The target was a DUF1540 domain-containing protein from Clostridiaceae, or possibly one domain of it: MATKLMCSAGTCVNNISGLCTAKTINVHGIKARSSIDTECETFAEKGIKNALSNLVNMNIPGEIRQVFSRNSIEMSPEIQCQAINCSYNHNKLCAARNVQIYGPGAITSEGTECETFTSKS

The starting binder was a 114-residue nanobody: QVQLVESGGGLVQAEGSLRLSCLVSGDVPPLYKIGWYRQAPGKQREFVARITSYDVIRYADSVRGRFTISKDNSKKTLYLQMGSLQPEDTAVYYCRLQTRLVYWGQGTQVTVSS

Structure prediction before any mutation:
């Protein structure tokens, strides 16, 4: 039912073992023509200040479900997306079943991208 | 192997201008993003501007309207035209290329005096 998200940006405060703990993420890419033109605006580098700032956006119910699930993704954010040229974008929400955010070693949002992006045109 | 070499840094008076260059050597895949980050003493490295192989441009809010990023594919060179420079723009400026791998340059110092 819900979108399942994996994220390689292990430097993000919301990343736990490739899963995202955020309630909501926002993907930027209004003029995107490919995945490299997109980025996760919700990215915040690991650190005490960012951990505290992101408490309000924690997906607590999803984290609880994930603890009880060994072999499936149960914790995933709602994905708001500005990339209107993406085939999965429905009214600025992502309708893809599986989303991959790529960004190993990212230090800002710009270092990330949505690999699932598929151009309409 | 890809290498990035920045140049064009220096000392400039407030309200002055500088143009930074980043020369890219090696084979770069057709899909990439390339841009500038900067790091002031005692601060974390921060995003400045970037352009993709599709010419899609992003600026940090702090530099929007003052800085212009561009590239010259024939010269394999990325530029950052910096105008209306202020002392808070003082930092080491780094060129960053992202393909499947991330490459950083060595940095070039920009110092803006009042």
């Amino acid at each position: 039912m819900a979108t399942k998200l994996m994220c390689s940006a292990g430097t993000c405060v919301n990343n736990i073992s490739g899963l995202c703990t955020a309630k909501t993420i926002n993907v930027h890419g209004i003029k995107a023509r490919s995945s490299i033109d997109t980025e996760c605006e919700t990215f915040a580098e690991k650190g005490i200040k960012n951990a505290l700032s992101n408490l309000v956006n924690m997906n607590i119910p999803g984290e609880i479900r994930q603890v009880f699930s060994r072999n499936s993704i149960e914790m995933s954010p709602e994905i708001q997306c500005q990339a209107i040229n993406c085939s999965y974008n429905h009214n600025k929400l992502c309708a893809a079943r599986n989303v991959q955010i790529y960004g190993p070693g990212a230090i800002t949002s710009e270092g990330t991208e949505c690999e699932t992006f598929t151009s309409k045109s | 192997q890809v290498q990035l070499v920045e140049s064009g840094g220096g000392l400039v008076q407030a309200e002055g201008s500088l143009r930074l260059s980043c020369l890219v050597s090696g084979d770069v895949p057709p899909l990439y993003k390339i841009g500038w980050y900067r790091q002031a003493p005692g601060k974390q490295r921060e995003f400045v501007a970037r352009i993709t192989s599709y010419d899609v441009i992003r600026y940090a809010d702090s530099v929007r309207g003052r800085f212009t990023i561009s590239k010259d594919n024939s010269k394999k060179t990325l530029y950052l035209q910096m105008g209306s420079l202020q002392p808070e723009d003082t930092a080491v400026y780094y060129c960053r290329l992202q393909t499947r791998l991330v490459y950083w340059g060595q940095g070039t110092q920009v110092t803006v005096s009042s």

The site comprised two short helical stretches of the target, S35 to D37 and S109 to G111, and the surrounding loops. It was rich in acidic residues (D37, E39, E110, E113, E115), with hydrophobic surface at I36 and I107. All structures and effects here come from computational prediction and may not reflect real binding.

Numbering runs sequentially along each chain, not by an antibody scheme. Each trial mutated the template, meaning the best design so far. The first template could not be placed reliably on the target, so its contacts were unknown.

## Trial 1: Charges in CDR2 and CDR3

R58->L + Q98->E removed a positive charge from CDR2 and added a negative one to CDR3. The predicted binding outlook was negative. The variant had no reliable pose either, though a more negative binder might suit an acidic site poorly.

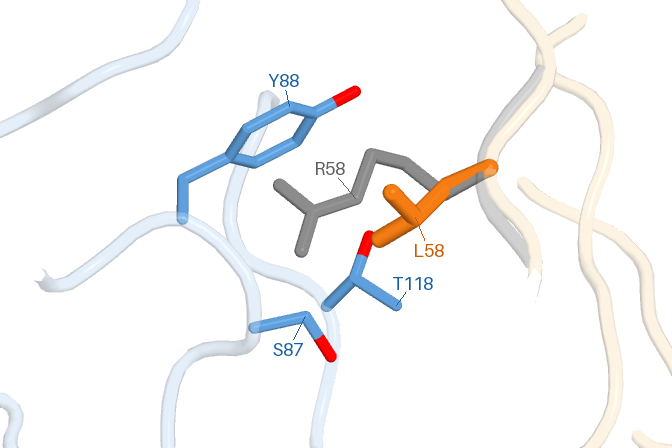
R58->L near target S87, Y88 and T118, with the old binder laid onto the new pose, the old side chain gray, the new one orange and target residues blue. These views use one predicted model apiece and draw its polar contacts as dashes; the text goes by what most predictions agree on, which may be fewer bonds.

## Trial 2: Position 33

K33->R exchanged one basic CDR1 side chain for another. Against the template, the variant lost on predicted affinity. With neither design convincingly docked, contacts offered no explanation.

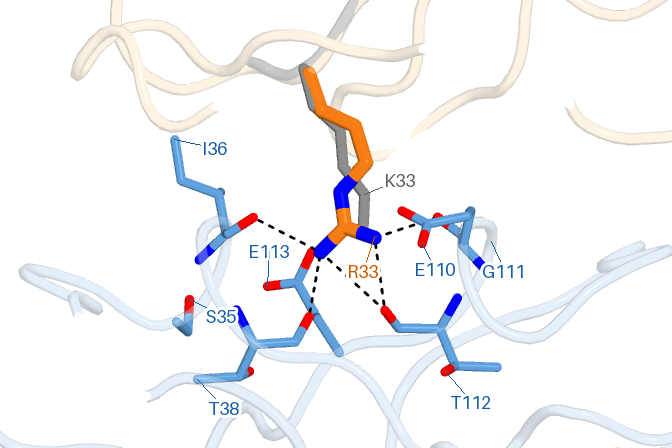
K33->R with target I36, T38 and E110 to E113.

## Trial 3: Position 31

L31->H put a polar ring in place of a CDR1 leucine. It left modelled affinity about the same, and the pose remained uncertain.

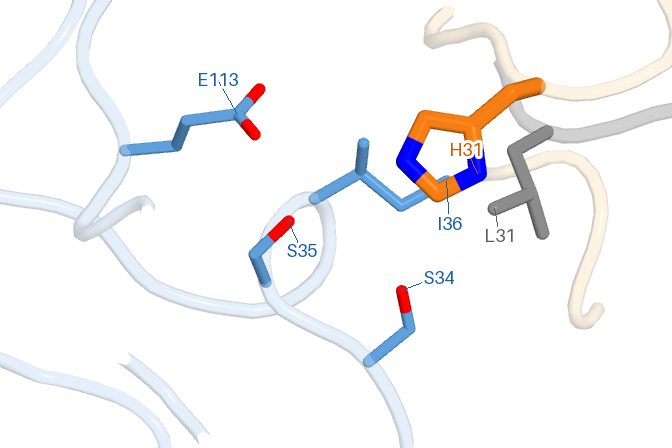
L31->H with target S34, S35, I36 and E113.

## Trial 4: Positions 54 and 102

Y54->V + V102->L shrank a CDR2 side chain and lengthened one in CDR3. The variant showed a computed loss in affinity. No dependable interface emerged to say which mutation was responsible.

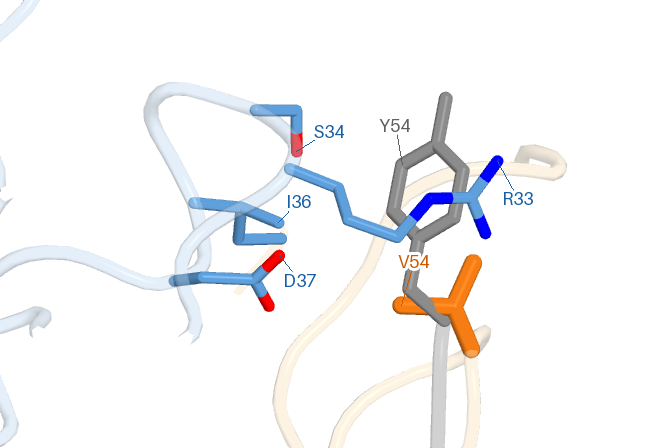
Y54->V with target R33, S34, I36 and D37.

## Trial 5: Position 100

R100->M made a CDR3 arginine neutral and hydrophobic. The predicted outlook was unfavorable. Losing a charge complementary to the site was a possible cause, but there was no trustworthy pose to check.

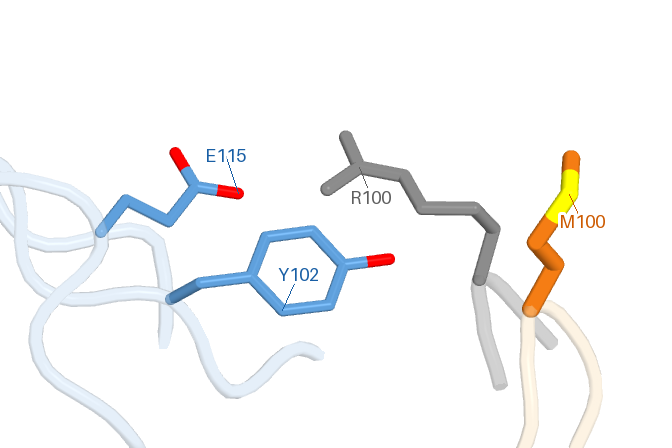
R100->M with target Y102 and E115.

## Trial 6: Positions 32 and 58

Y32->F + R58->L removed a hydroxyl from CDR1 and revisited leucine in CDR2. The variant tied with the template on predicted affinity. Its placement stayed unresolved, but the tie suggested that L58 need not be costly.

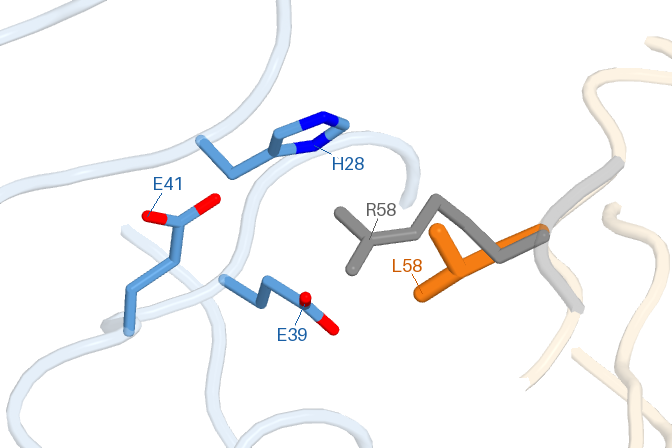
R58->L with target H28, E39 and E41.

## Trial 7: Positions 32 and 55

Y32->K + D55->V added a lysine to CDR1 and removed an acid from CDR2. Together they were not expected to alter affinity appreciably. The binder still did not settle, so extra positive charge was apparently not enough.

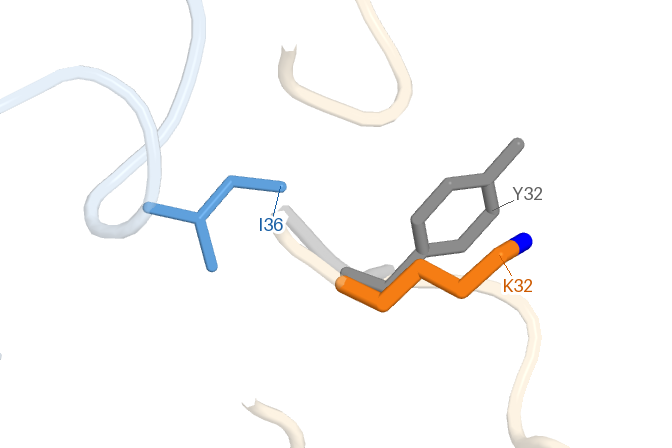
Y32->K with target I36.

## Trial 8: Positions 54 and 58

Y54->N + R58->K changed two CDR2 residues, neither with known contacts. The variant showed a predicted gain in affinity and became the template.

It also had a credible pose. Binder N54 lay against target D37, hydrogen-bonded to S34 and D37, and used its backbone to bond to R33. Binder K58 rested on target E39 and formed a salt bridge with it. A compact polar residue probably suited the surface around D37 better than tyrosine or valine, although the two mutations could not be credited separately.

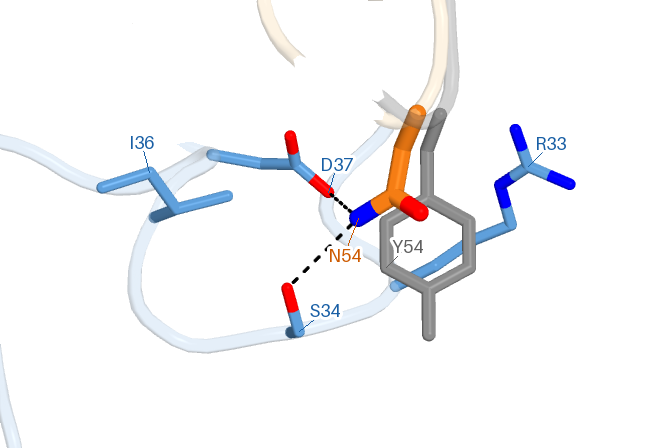
Y54->N with target R33, S34, I36 and D37.

## Trial 9: Positions 58 and 96

K58->Y + R96->Q replaced the binder's salt-bridge partners for target E39 and E110, respectively. The modelled binding outlook worsened.

Y58 lay against target H28 and E39, hydrogen-bonding to H28 and the D37 backbone, while Q96 held no lasting contact. Binder K33 gained a bond to the target T38 backbone, but binder Y37 and R50 lost their polar links to E110. The new hydrogen bonds probably could not repay so much lost charge pairing.

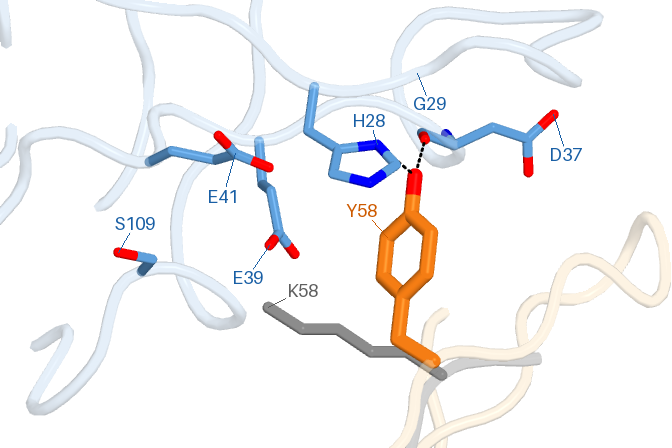
K58->Y with target H28, D37, E39, E41 and S109.

## Trial 10: Positions 32 and 98

Y32->Q + Q98->L changed a tyrosine that only grazed target I36 and a glutamine that hydrogen-bonded to the target G111 backbone. Against the template, the variant lost on computed affinity.

Q32 stayed peripheral, and L98 touched G111 but could not make the side-chain hydrogen bond. Binder K58 picked up target E110 as R50 lost that salt bridge, and framework Y37 and R45 came off target I107. The lost bond and hydrophobic contact were plausible causes, though neither mutation was tested alone.

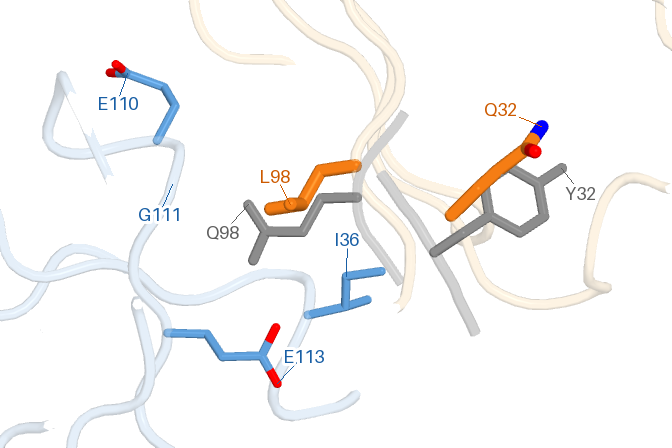
Q98->L + Y32->Q with target I36, E110, G111 and E113.

## Trial 11: Position 102

V102->S replaced a CDR3 valine that just brushed target P104. Predicted affinity was essentially unaltered.

S102 made no persistent contact. Elsewhere, binder Y37 and R50 lost polar links to target E110 and K58 lay less closely on E39, while new salt bridges joined K58 to E110 and K33 to E39. The basic residues seemed able to trade acidic partners at little cost.

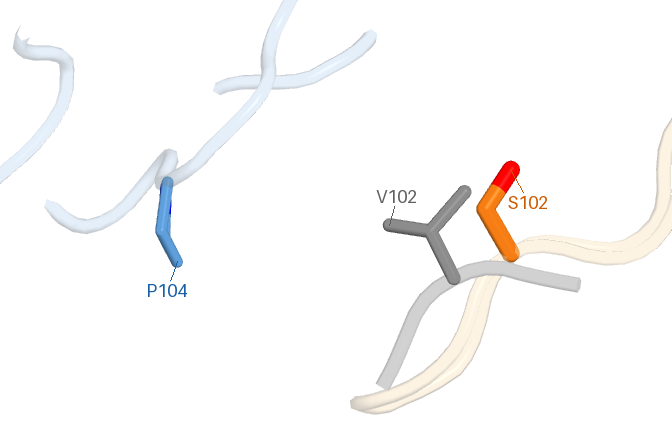
V102->S with target P104.

## Trial 12: Positions 32 and 50

Y32->L + R50->D altered the marginal contact with target I36 and reversed the charge of an arginine that bridged target E39 and E110. The variant showed a large computed loss in affinity.

It could no longer be placed reliably. An aspartate facing two glutamates would be repelled, making R50->D the likelier cause, although Y32->L may have contributed.

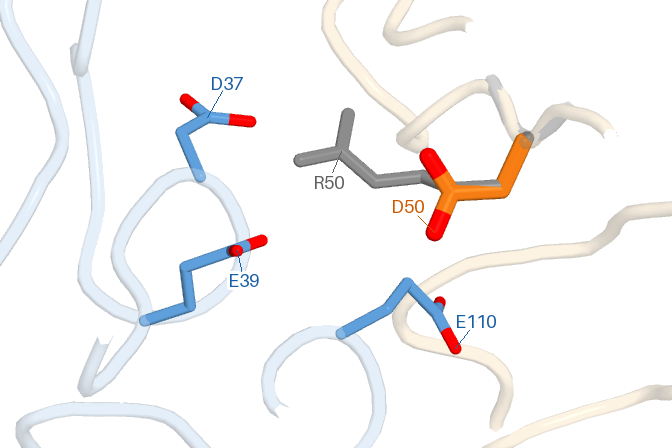
R50->D with target D37, E39 and E110, the variant laid onto the earlier design's pose.

## Trial 13: Position 54

N54->T replaced the asparagine that bonded to target R33, S34 and D37. The predicted outlook was neutral, and N54 stayed.

T54 kept only a hydrogen bond to D37. This suggested that a small polar partner for D37 mattered more than the rest of the network.

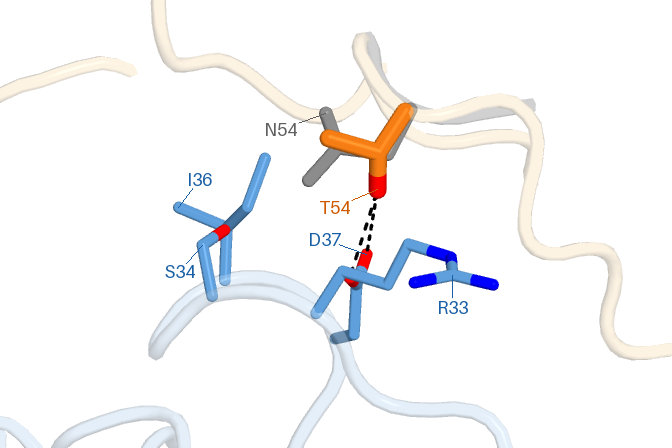
N54->T with target R33, S34, I36 and D37.

## Trial 14: Position 31

L31->M lengthened a side chain that made only glancing contact with target S34. The variant tied with the template on modelled affinity.

M31 reached target I36, but that added hydrophobic contact apparently counted for little by itself.

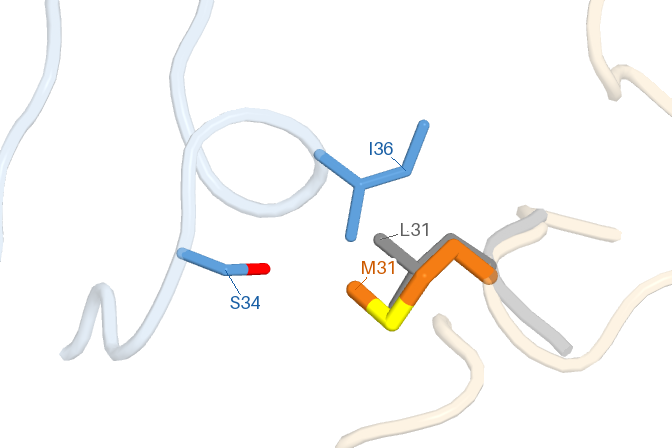
L31->M with target S34 and I36.

## Trial 15: Positions 52 and 54

T52->Y + N54->G changed two hydrogen-bond partners of target D37, of which T52 also sat against I36. The pair was predicted to reduce affinity sharply.

The defined pose disappeared. Tyrosine may have been too bulky for the space, and glycine had no side chain to offer D37, so either or both could have undone the CDR2 anchor.

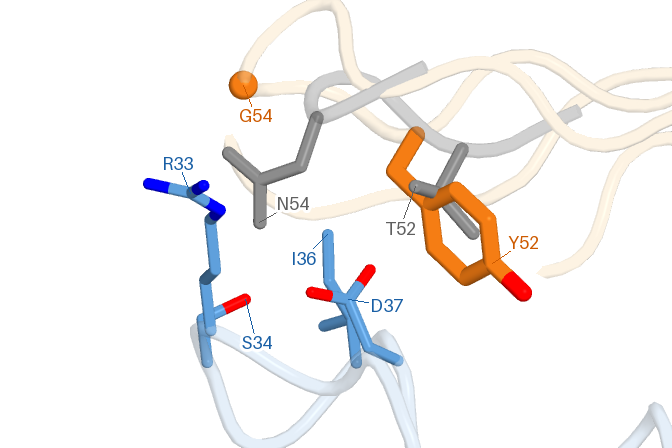
T52->Y + N54->G with target R33, S34, I36 and D37.

## Trial 16: Positions 53 and 56

S53->I + V56->I enlarged two CDR2 residues, a serine that skimmed target I36 and a valine that rested on D37. The variant showed a predicted gain in affinity and became the template.

I53 remained at the fringe of I36, while I56 kept D37 and extended to target K31. The longer side chain may have filled the interface edge better, but a contribution from I53, perhaps through loop shape, could not be excluded.

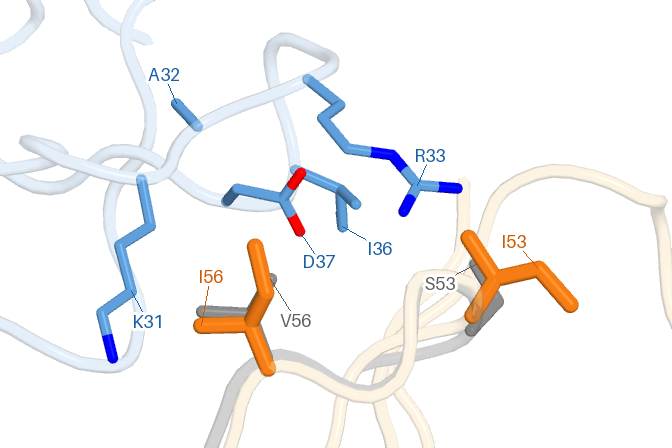
V56->I + S53->I with target K31, A32, R33, I36 and D37.

## Trial 17: Position 31

L31->H returned to the leucine at the margin of target S34. The predicted binding outlook was positive, and the mutation was kept.

H31 lay against target I36 and hydrogen-bonded to E113. Methionine had reached I36 without benefit on the previous template, so the polar bond was the likely difference. The same histidine had been neutral in trial 3, presumably because it could help only once CDR2 held the binder in place.

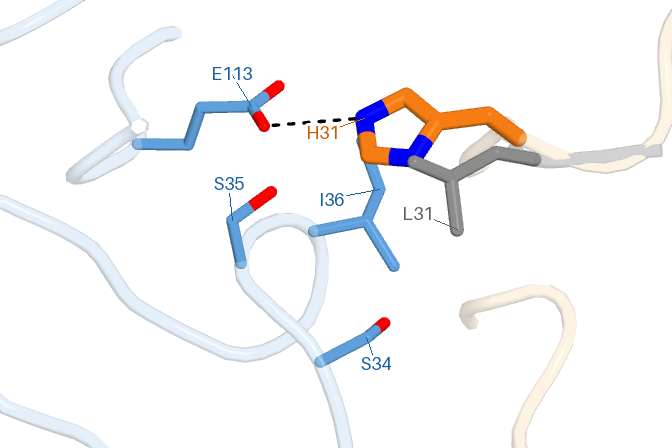
L31->H with target S34, S35, I36 and E113.

## The resulting design

The best design carried L31->H + S53->I + Y54->N + V56->I + R58->K: QVQLVESGGGLVQAEGSLRLSCLVSGDVPPHYKIGWYRQAPGKQREFVARITINDIIKYADSVRGRFTISKDNSKKTLYLQMGSLQPEDTAVYYCRLQTRLVYWGQGTQVTVSS

Its predicted binding was far better than that of the starting nanobody, with moderate confidence in the modelled interface.

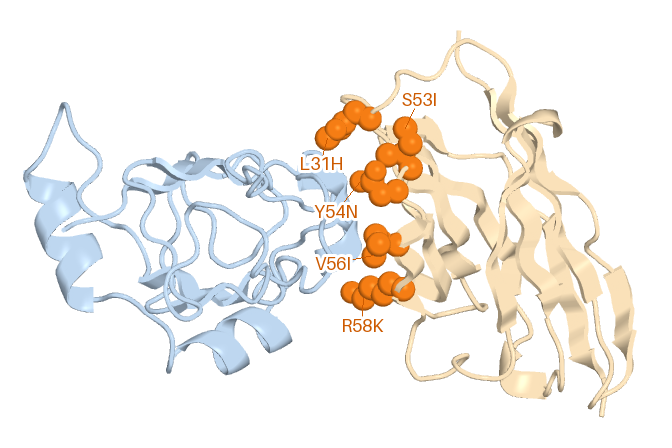
The final complex, with the target pale blue, the binder pale orange and side chains that differ from the start as orange spheres.

## What this target wants

The predictions favored small polar side chains at binder positions 52 and 54 to hydrogen-bond with target D37, flanked by isoleucines at 53 and 56. They also favored basic residues facing the target's glutamates: in the final model, R50 and K58 paired with E39, R96 with E110, and R100 with E115.

Around that core, binder H31 combined contact with I36 and a bond to E113, while K33 and Q98 bonded to the target backbone from E110 to T112. Framework Y37, R45 and W104 covered target I107, with F47 against E110, though these were never mutated. Position 102 tolerated serine.

The predictions argued against an acid at 50, bulk at 52 combined with glycine at 54, and neutralizing 58 and 96 together. Variants that replaced K33, Q98 or R100 also fared worse in the models.